Q: The target is a MarR family winged helix-turn-helix transcriptional regulator from Actinomycetospora.

Target sequence: MERLARQVRELIVASDHYRQTMAAGLRIGISESAVLGHLLHNGRQTPSVIAARVGLTPASTTALLDRLAGAQLVRRMPNPHDRRSVLVELTDLGRSGVEEMYTMFAIDIDAALDQADPRLREEPELREALTDLLGRMAAALRERSGDRRGIEEALAEAHEAPGPGTDEAGRPDGPDDEAAGEVGDDDRHRRSG

Starting binder: LPESFKGMPPEMQERFEKIGEKLMKVAKKQAAEAGDDDVSEEELKKRVDFALAILAYYYAQLL

A model of the two together, with the target as the first chain:
């Protein structure tokens, strides 16, 4: 038990160092990542659903979507169910790009399996048990921190909502009208979803 | 690759270069399907480099 807890802590530290390295070289906010993961997982969505998911104002969401569209990762299309709104979806480039990132992550996990007990590669039930354990650990940590998302959401979730306020001087769609709000209220209270 | 990638280890830069080559093919096809097949190679490269910057941050969030 003590050795397992130490290894989990070391994984968290390694992840934090990797993220710090990537963030230092990039001027990209967490919001872009959250939108890409949300669209991959949930399909096309309205800008207001996206804004609620990532905790941004309507103006900030428009600027973010403009940046993603400028990168050719998303596009806007007419909403067949509501002419007053549009749907946002991943393009082929966006989907391929996100899939390549998952593939790169999977290759790194696979390389770790090559150096681990061969049973982890050979026995699907053992891998499933490990996956379940990791999911239960994540859920326990979320519960202790007041994040009440369930185990299934933890296993399925690609991203967490980003923090507010990574606006750029882009092309805002209109005057700032910030009611759409952040994900939750300051803000680790979530209803079970 | 984006200029911001200079801080990455060389092996990570190489991995993103390979991904960029794959995404250039997708970007060319996507532009052609959108009727924008006059786009220069240089402009497509800029689009893919911008996309790679966003995607690298996405990758970092998977960890």
């Amino acid at each position: 038990m003590e050795r397992l807890a130490r290894q989990v802590r070391e994984l968290i530290v390694a992840s934090d160092h990797y993220r710090q390295t990537m963030a230092a070289g990039l001027r990209i906010g967490i919001s872009e990542s959250a939108v890409l993961g949300h669209l991959l997982h949930n399909g096309r969505q309205t800008p207001s659903v996206i804004a609620a998911r990532v905790g941004l104002t309507p103006a900030s969401t428009t600027a973010l979507l403009d940046r993603l569209a400028g990168a050719q990762l998303v596009r806007r299309m007419p909403n067949p169910h509501d002419r007053r709104s549009v749907l946002v979806e991943l393009t082929d480039l966006g989907r391929s790009g996100v899939e390549e990132m998952y593939t790169m992550f999977a290759i790194d996990i696979d390389a770790a399996l090559d150096q681990a007990d061969p049973r982890l590669r050979e026995e699907p039930e053992l891998r499933e048990a490990l996956t379940d354990l990791l999911g239960r650990m994540a859920a326990a940590l979320r519960e202790r921190s007041g994040d009440r998302r369930g185990i299934e959401e933890a296993l399925a979730e690609a991203h967490e909502a980003p923090g507010p306020g990574t606006d750029e001087a882009g092309r805002p769609d209109g005057p700032d009208d910030e009611a759409a709000g952040e994900v939750g209220d300051d803000d680790r209270h979530r209803r079970s979803g | 690759l984006p200029e911001s990638f200079k801080g990455m280890p060389p092996e990570m830069q190489e991995r993103f270069e390979k991904i960029g080559e794959k995404l250039m093919k997708v970007a060319k096809k996507q532009a052609a399907e959108a009727g924008d097949d006059d786009v220069s190679e240089e402009e497509l490269k800029k689009r893919v480099d911008f996309a790679l910057a966003i995607l690298a941050y996405y990758y970092a969030q998977l960890l």

A: Every structure and binding effect described here is a computational prediction, not a measurement.

Q: With the starting binder as the template, does the L23T/Y59W mutant hold onto the target as well as before?

A: No, it is predicted to hold far less well, with no reliable pose. The template's Leu23 packs against target Leu93, and its Tyr59 lies among target Tyr18, Met104 and Phe105 while hydrogen-bonding to Asp108. Threonine may be too small, or tryptophan too bulky.

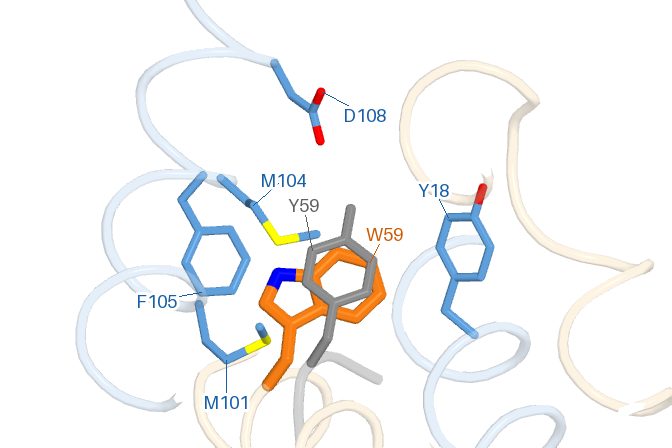
Y59W, with the old side chain gray, the new one orange, and target residues including Tyr18, Phe105 and Asp108 blue. In every panel, a dashed line is a polar contact in that particular model; some don't hold up in repeat predictions, and the text doesn't count them.

Q: Does Q30L with L62A hurt or help binding?

A: It hurts, by prediction. Binder Gln30 hydrogen-bonds to target Thr91 and the backbone of Gln72, Asp92 and Leu93, which leucine's side chain cannot do. Binder Ala62 also loses leucine's packing against target Tyr102 and Phe105.

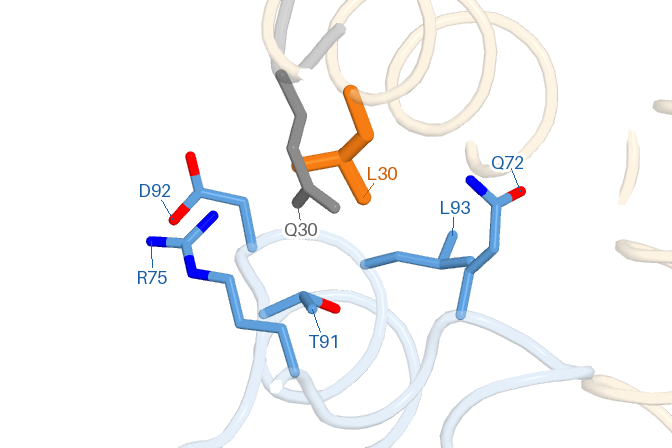
Q30L beside target Gln72, Thr91, Asp92 and Leu93.

Q: What happens to binding with S4Y, R15I, Q30Y and Y59M?

A: It likely drops sharply, and no dependable pose emerges. All four original residues hydrogen-bond to the target, and binder Arg15 also forms a salt bridge with target Asp108. Losing these polar anchors may be the cause.

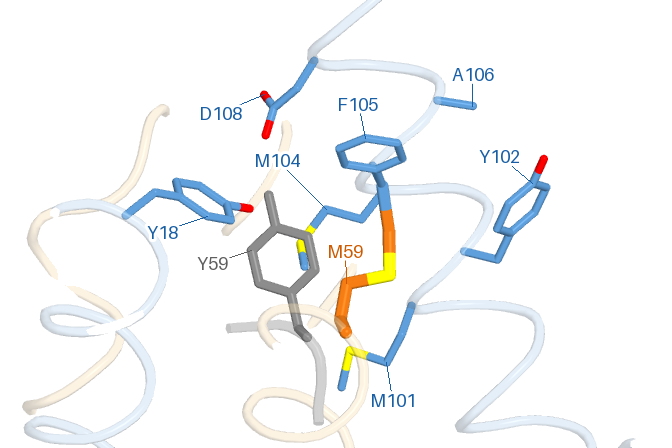
Y59M amid target Tyr18, Met104, Phe105 and Asp108.

Q: Imagine the template with only I19R and L63G changed. How does its affinity compare?

A: Predicted affinity is lower, and the pose is uncertain. Binder Ile19 packs against target Glu100, Met101 and Met104, and binder Leu63 against target Tyr18 and Phe105. A charge and a glycine probably suit these largely hydrophobic surfaces poorly.

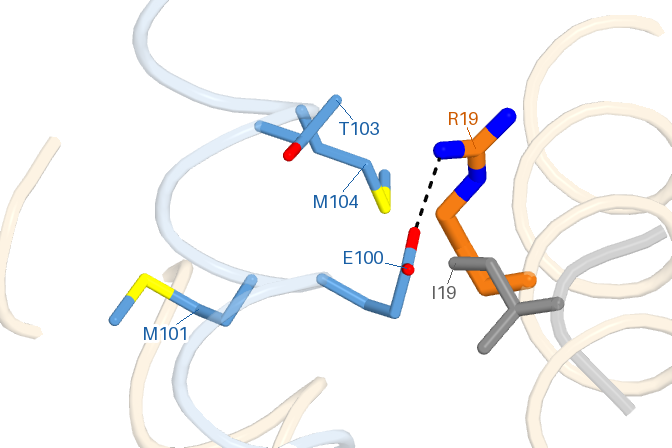
I19R near target Glu100, Met101 and Met104.

Q: Does the S4E/L63F mutant keep its hold on the target?

A: Yes, and it is predicted to hold better, so it becomes the template. Binder Phe63 keeps leucine's aromatic neighbors, target Tyr18 and Phe105, and adds packing and a backbone hydrogen bond with Ser15. Binder Glu4 trades serine's hydrogen bond to target Gly25 for contact with Leu26. The ring plausibly fits better, though neither mutation is isolated.

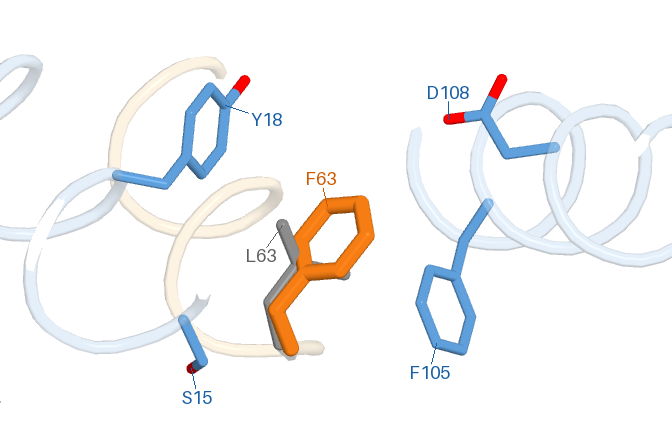
L63F beside target Ser15, Tyr18 and Phe105.

Q: Do I54Q and Q61N help or hurt?

A: They hurt predicted binding badly. Binder Ile54 rests on target Ile28, Leu68 and Leu73, whereas polar glutamine keeps only Leu73. The shorter binder Asn61 no longer reaches target Ile30, and binder Tyr58 loses its hydrogen bond to target Tyr102.

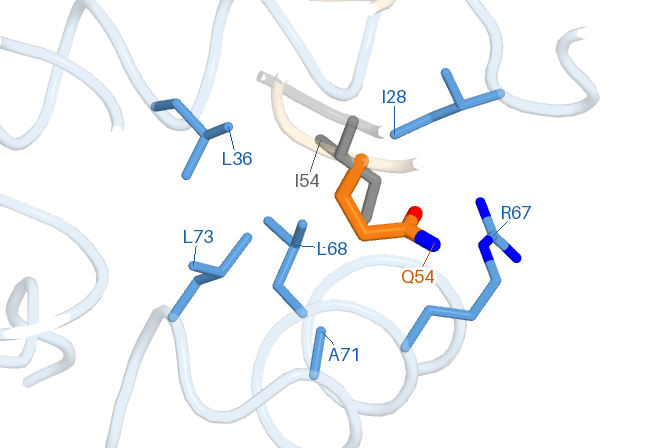
I54Q among target Ile28, Leu68 and Leu73.

Q: What becomes of binding in the R15W/Y58W mutant?

A: It likely falls steeply. Binder Trp15 packs against target Met104 and Ile107 but forfeits the Asp108 salt bridge. Binder Trp58 keeps tyrosine's packing, while its hydrogen bond moves from target Tyr102 to the Ser33 backbone. Farther away, binder Gln30 loses bonds to target Gln72 and Thr91, suggesting that the bulky rings shift the binder.

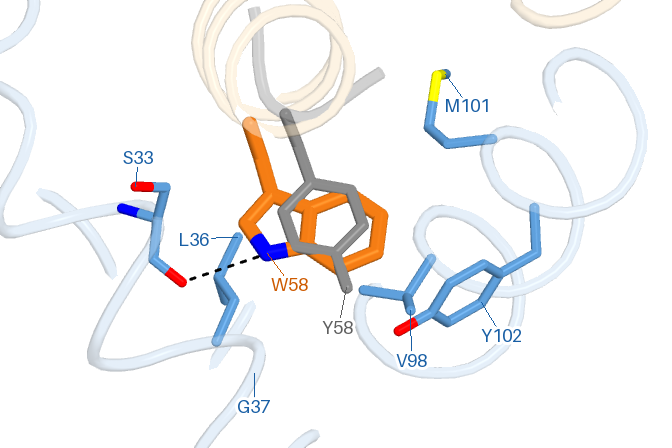
Y58W among target Ser33, Leu36, Val98, Met101 and Tyr102.

Q: Suppose only F16L and I19L separate a mutant from the template. How does affinity compare?

A: It is predicted to be lower. Binder Leu16 only grazes target Met101 and Met104, where phenylalanine packs, and binder Leu19 loses Met104. Shape apparently matters here as well as hydrophobicity.

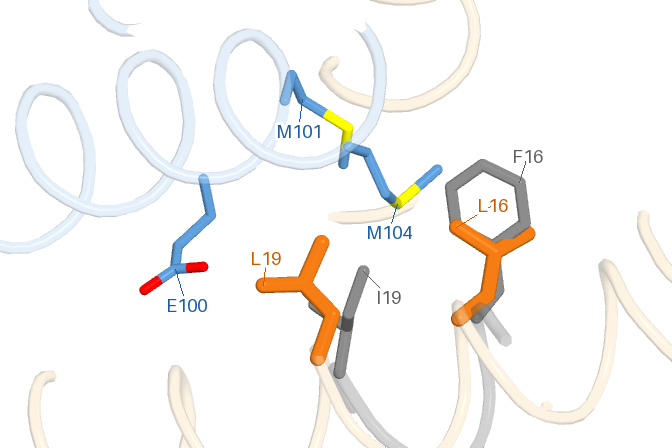
I19L and F16L facing target Glu100, Met101 and Met104.

Q: Does the A53V/Y57A mutant hold on as well as the template?

A: Yes, and better in the prediction, making it the new template. Binder Ala57 gives up tyrosine's contacts from target Met22 to Ile28, keeping only Gly29. However, binder Val53 packs against target Ile28, which alanine merely brushes, and binder Ala56 gains target Leu26. Removing the ring may let the helix settle closer.

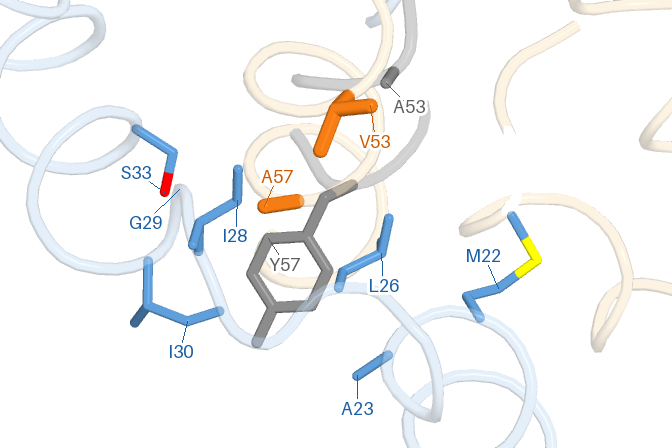
Y57A and A53V near target Met22, Leu26, Ile28 and Gly29.

Q: Is binding hurt or helped by D36E with F50Y?

A: Helped, the modelling says, and both carry forward. Binder position 36 has no stable target contact either way. Binder Tyr50 keeps target Ala71 and exchanges Ile28 and Arg67 for Gly70, while binder Leu55 gains target Leu73. These small shifts do not clearly explain the gain.

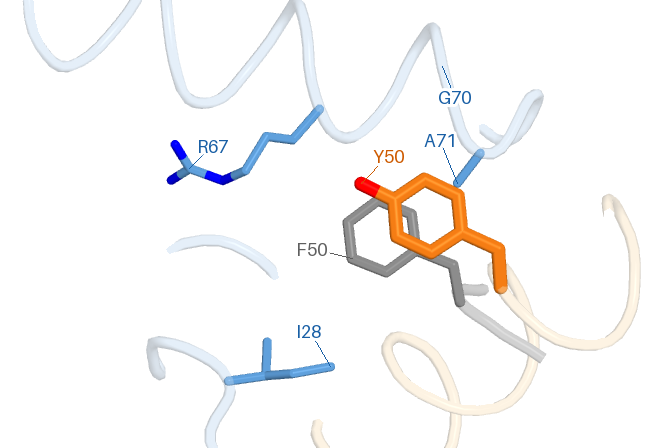
F50Y near target Ile28, Arg67, Gly70 and Ala71.

Q: What happens to binding with I19M, A51L, Y58M and L62Q?

A: It likely rises, and this mutant becomes the template. Binder Leu51 reaches target Leu93 as well as Leu73, and flexible binder Met58 adds target Leu36. Binder Gln62 exchanges target Tyr102 for Met101, which binder Met19 lets go. Binder Tyr50 now hydrogen-bonds to target Glu32. Better-filled hydrophobic hollows may be responsible, but no single mutation can be credited.

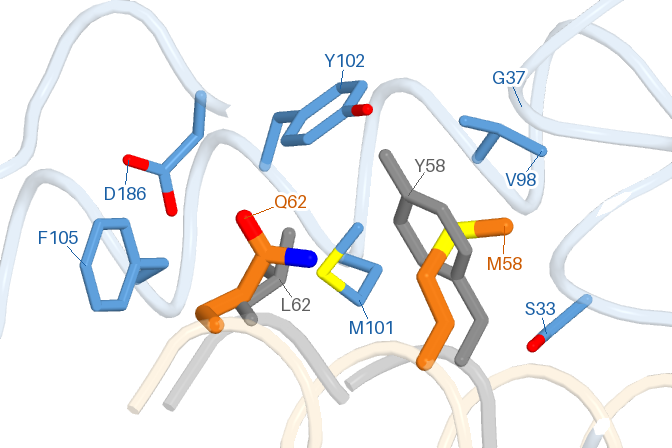
Y58M and L62Q near target Ser33, Val98, Met101 and Phe105.

Q: Picture the template with R15M, F16M, L55H and F63D. How does its affinity compare?

A: Predicted affinity is far lower, with no trustworthy pose. Methionine cannot replace binder Arg15's salt bridge, and binder Phe16 loses the ring that meets target Met104. Binder Leu55, against target Val98 and Met101, and binder Phe63, against target Tyr18 and Phe105, both turn polar, probably a poor match.

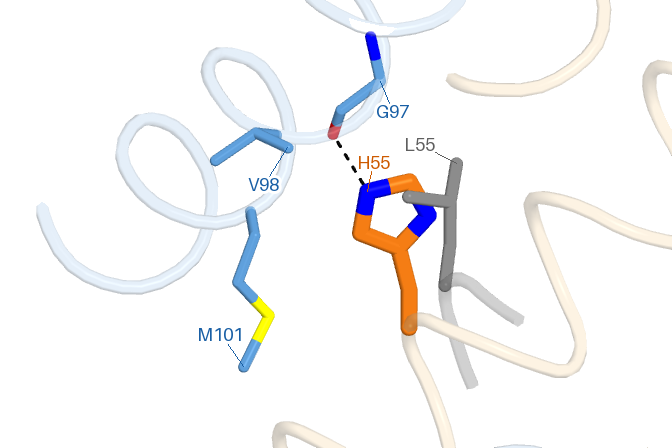
L55H facing target Gly97, Val98 and Met101.

Q: Does the M19V/F63Q mutant hold on as well as before?

A: No, its predicted hold is weaker. The shorter binder Val19 loses target Met104. Binder Gln63 makes no lasting contact, whereas phenylalanine packs against target Ser15, Tyr18, Arg19 and Phe105.

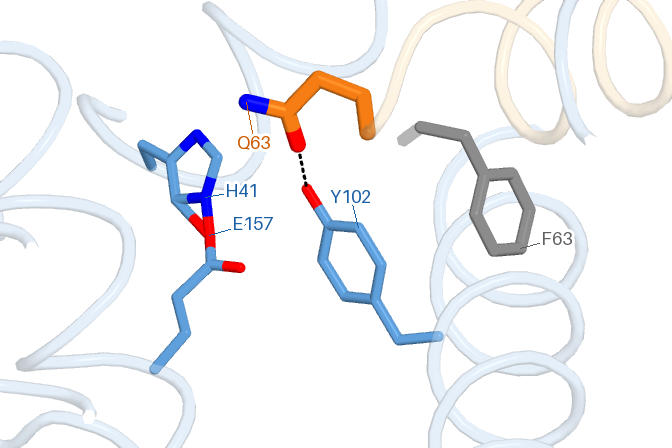
F63Q, with the old binder laid onto the new pose, and target His41, Tyr102 and Glu157.

Q: Do P9V and R15K hurt or help?

A: Neither, by prediction, so the template stays. Binder Lys15 preserves both the packing against target Met104 and the salt bridge to Asp108, suggesting that either positive side chain serves. Binder Pro9 only skims target Met22, so valine has little to lose.

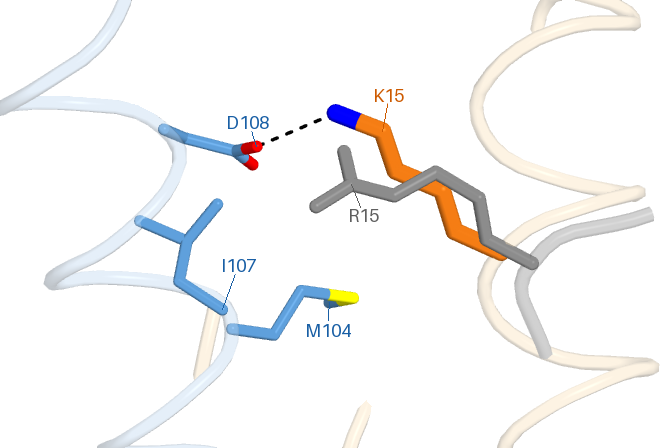
R15K beside target Met104, Ile107 and Asp108.

Q: Where does binding go with L23F and M58K?

A: It likely goes down. Binder Phe23 keeps leucine's contacts and adds target Glu100. Binder Lys58 pairs with Asp177 in the target's acidic tail but abandons Leu36, Val98 and Met101. The salt bridge probably cannot repay that lost packing.

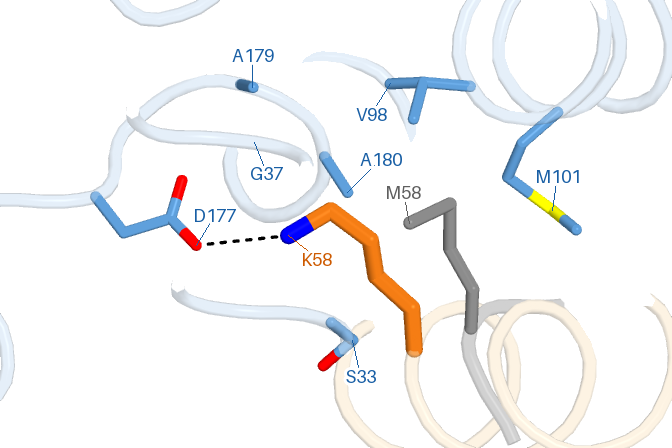
M58K with target Ser33, Val98, Met101 and Asp177.

Q: Imagine only M19V and Q62L added to the template. How does affinity compare?

A: It is expected to be lower. Binder Val19 again loses target Met104, though it gains Met101. Binder Leu62 swaps target Met101 for Tyr102, and binder Met58 slips off target Leu36 and Met101. Both Val19 mutants fare worse, hinting that length matters there, though neither isolates it.

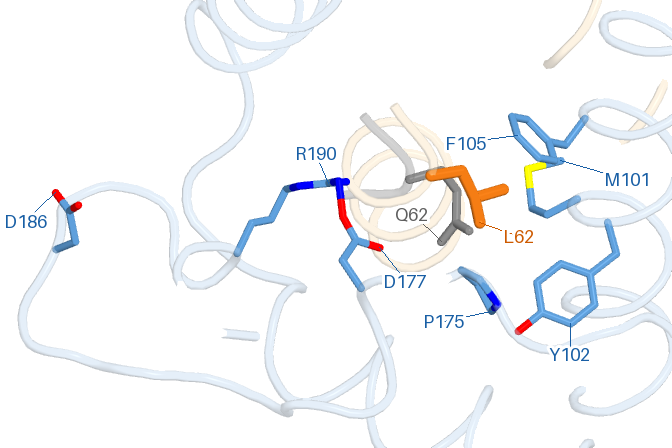
Q62L near target Met101, Tyr102 and Phe105.

Q: Which design comes out best overall?

A: The template carrying S4E, I19M, D36E, F50Y, A51L, A53V, Y57A, Y58M, L62Q and L63F. It is predicted to bind far better than the starting binder, with a confidently modelled interface.

Final sequence: LPEEFKGMPPEMQERFEKMGEKLMKVAKKQAAEAGEDDVSEEELKKRVDYLLVILAAMYAQQF

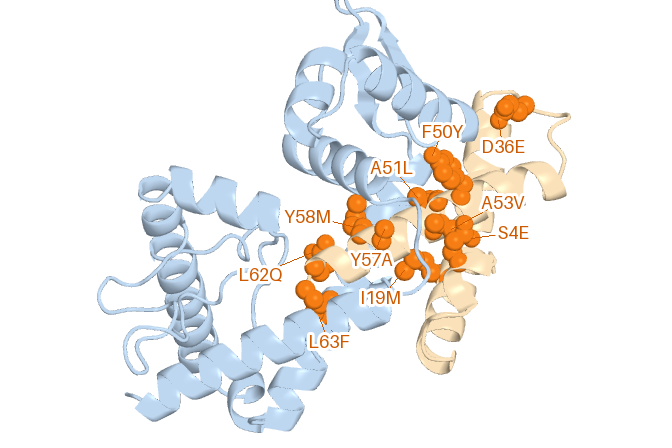
The final complex, with the target pale blue, the binder pale orange, and side chains that differ from the start as orange spheres.

Q: What does this target want from a binder?

A: The predictions favor two helices laying hydrophobic side chains along the target's helix from Leu93 to Phe105: binder Phe16, Met19, Leu23, Leu51, Leu55 and Met58. They also favor hydrophobic Ile54, valine at 53 paired with a small residue at 57, and aromatic Tyr59 and Phe63 against target Tyr18 and Phe105.

The favored polar anchors are binder Arg15 or Lys15 for target Asp108, binder Gln30 for the backbone around target Thr91, and binder Tyr50 for target Glu32. Glutamine is accommodated at binder position 62.

Mutants fare worse in prediction when they put polar or charged side chains at binder positions 54, 55 or 63, lysine or tryptophan at 58, or shorter ones at 16 or 19, or when they remove the charge at 15 or replace Gln30 or Tyr59. Because the mutations come in groups, each of these preferences remains an inference.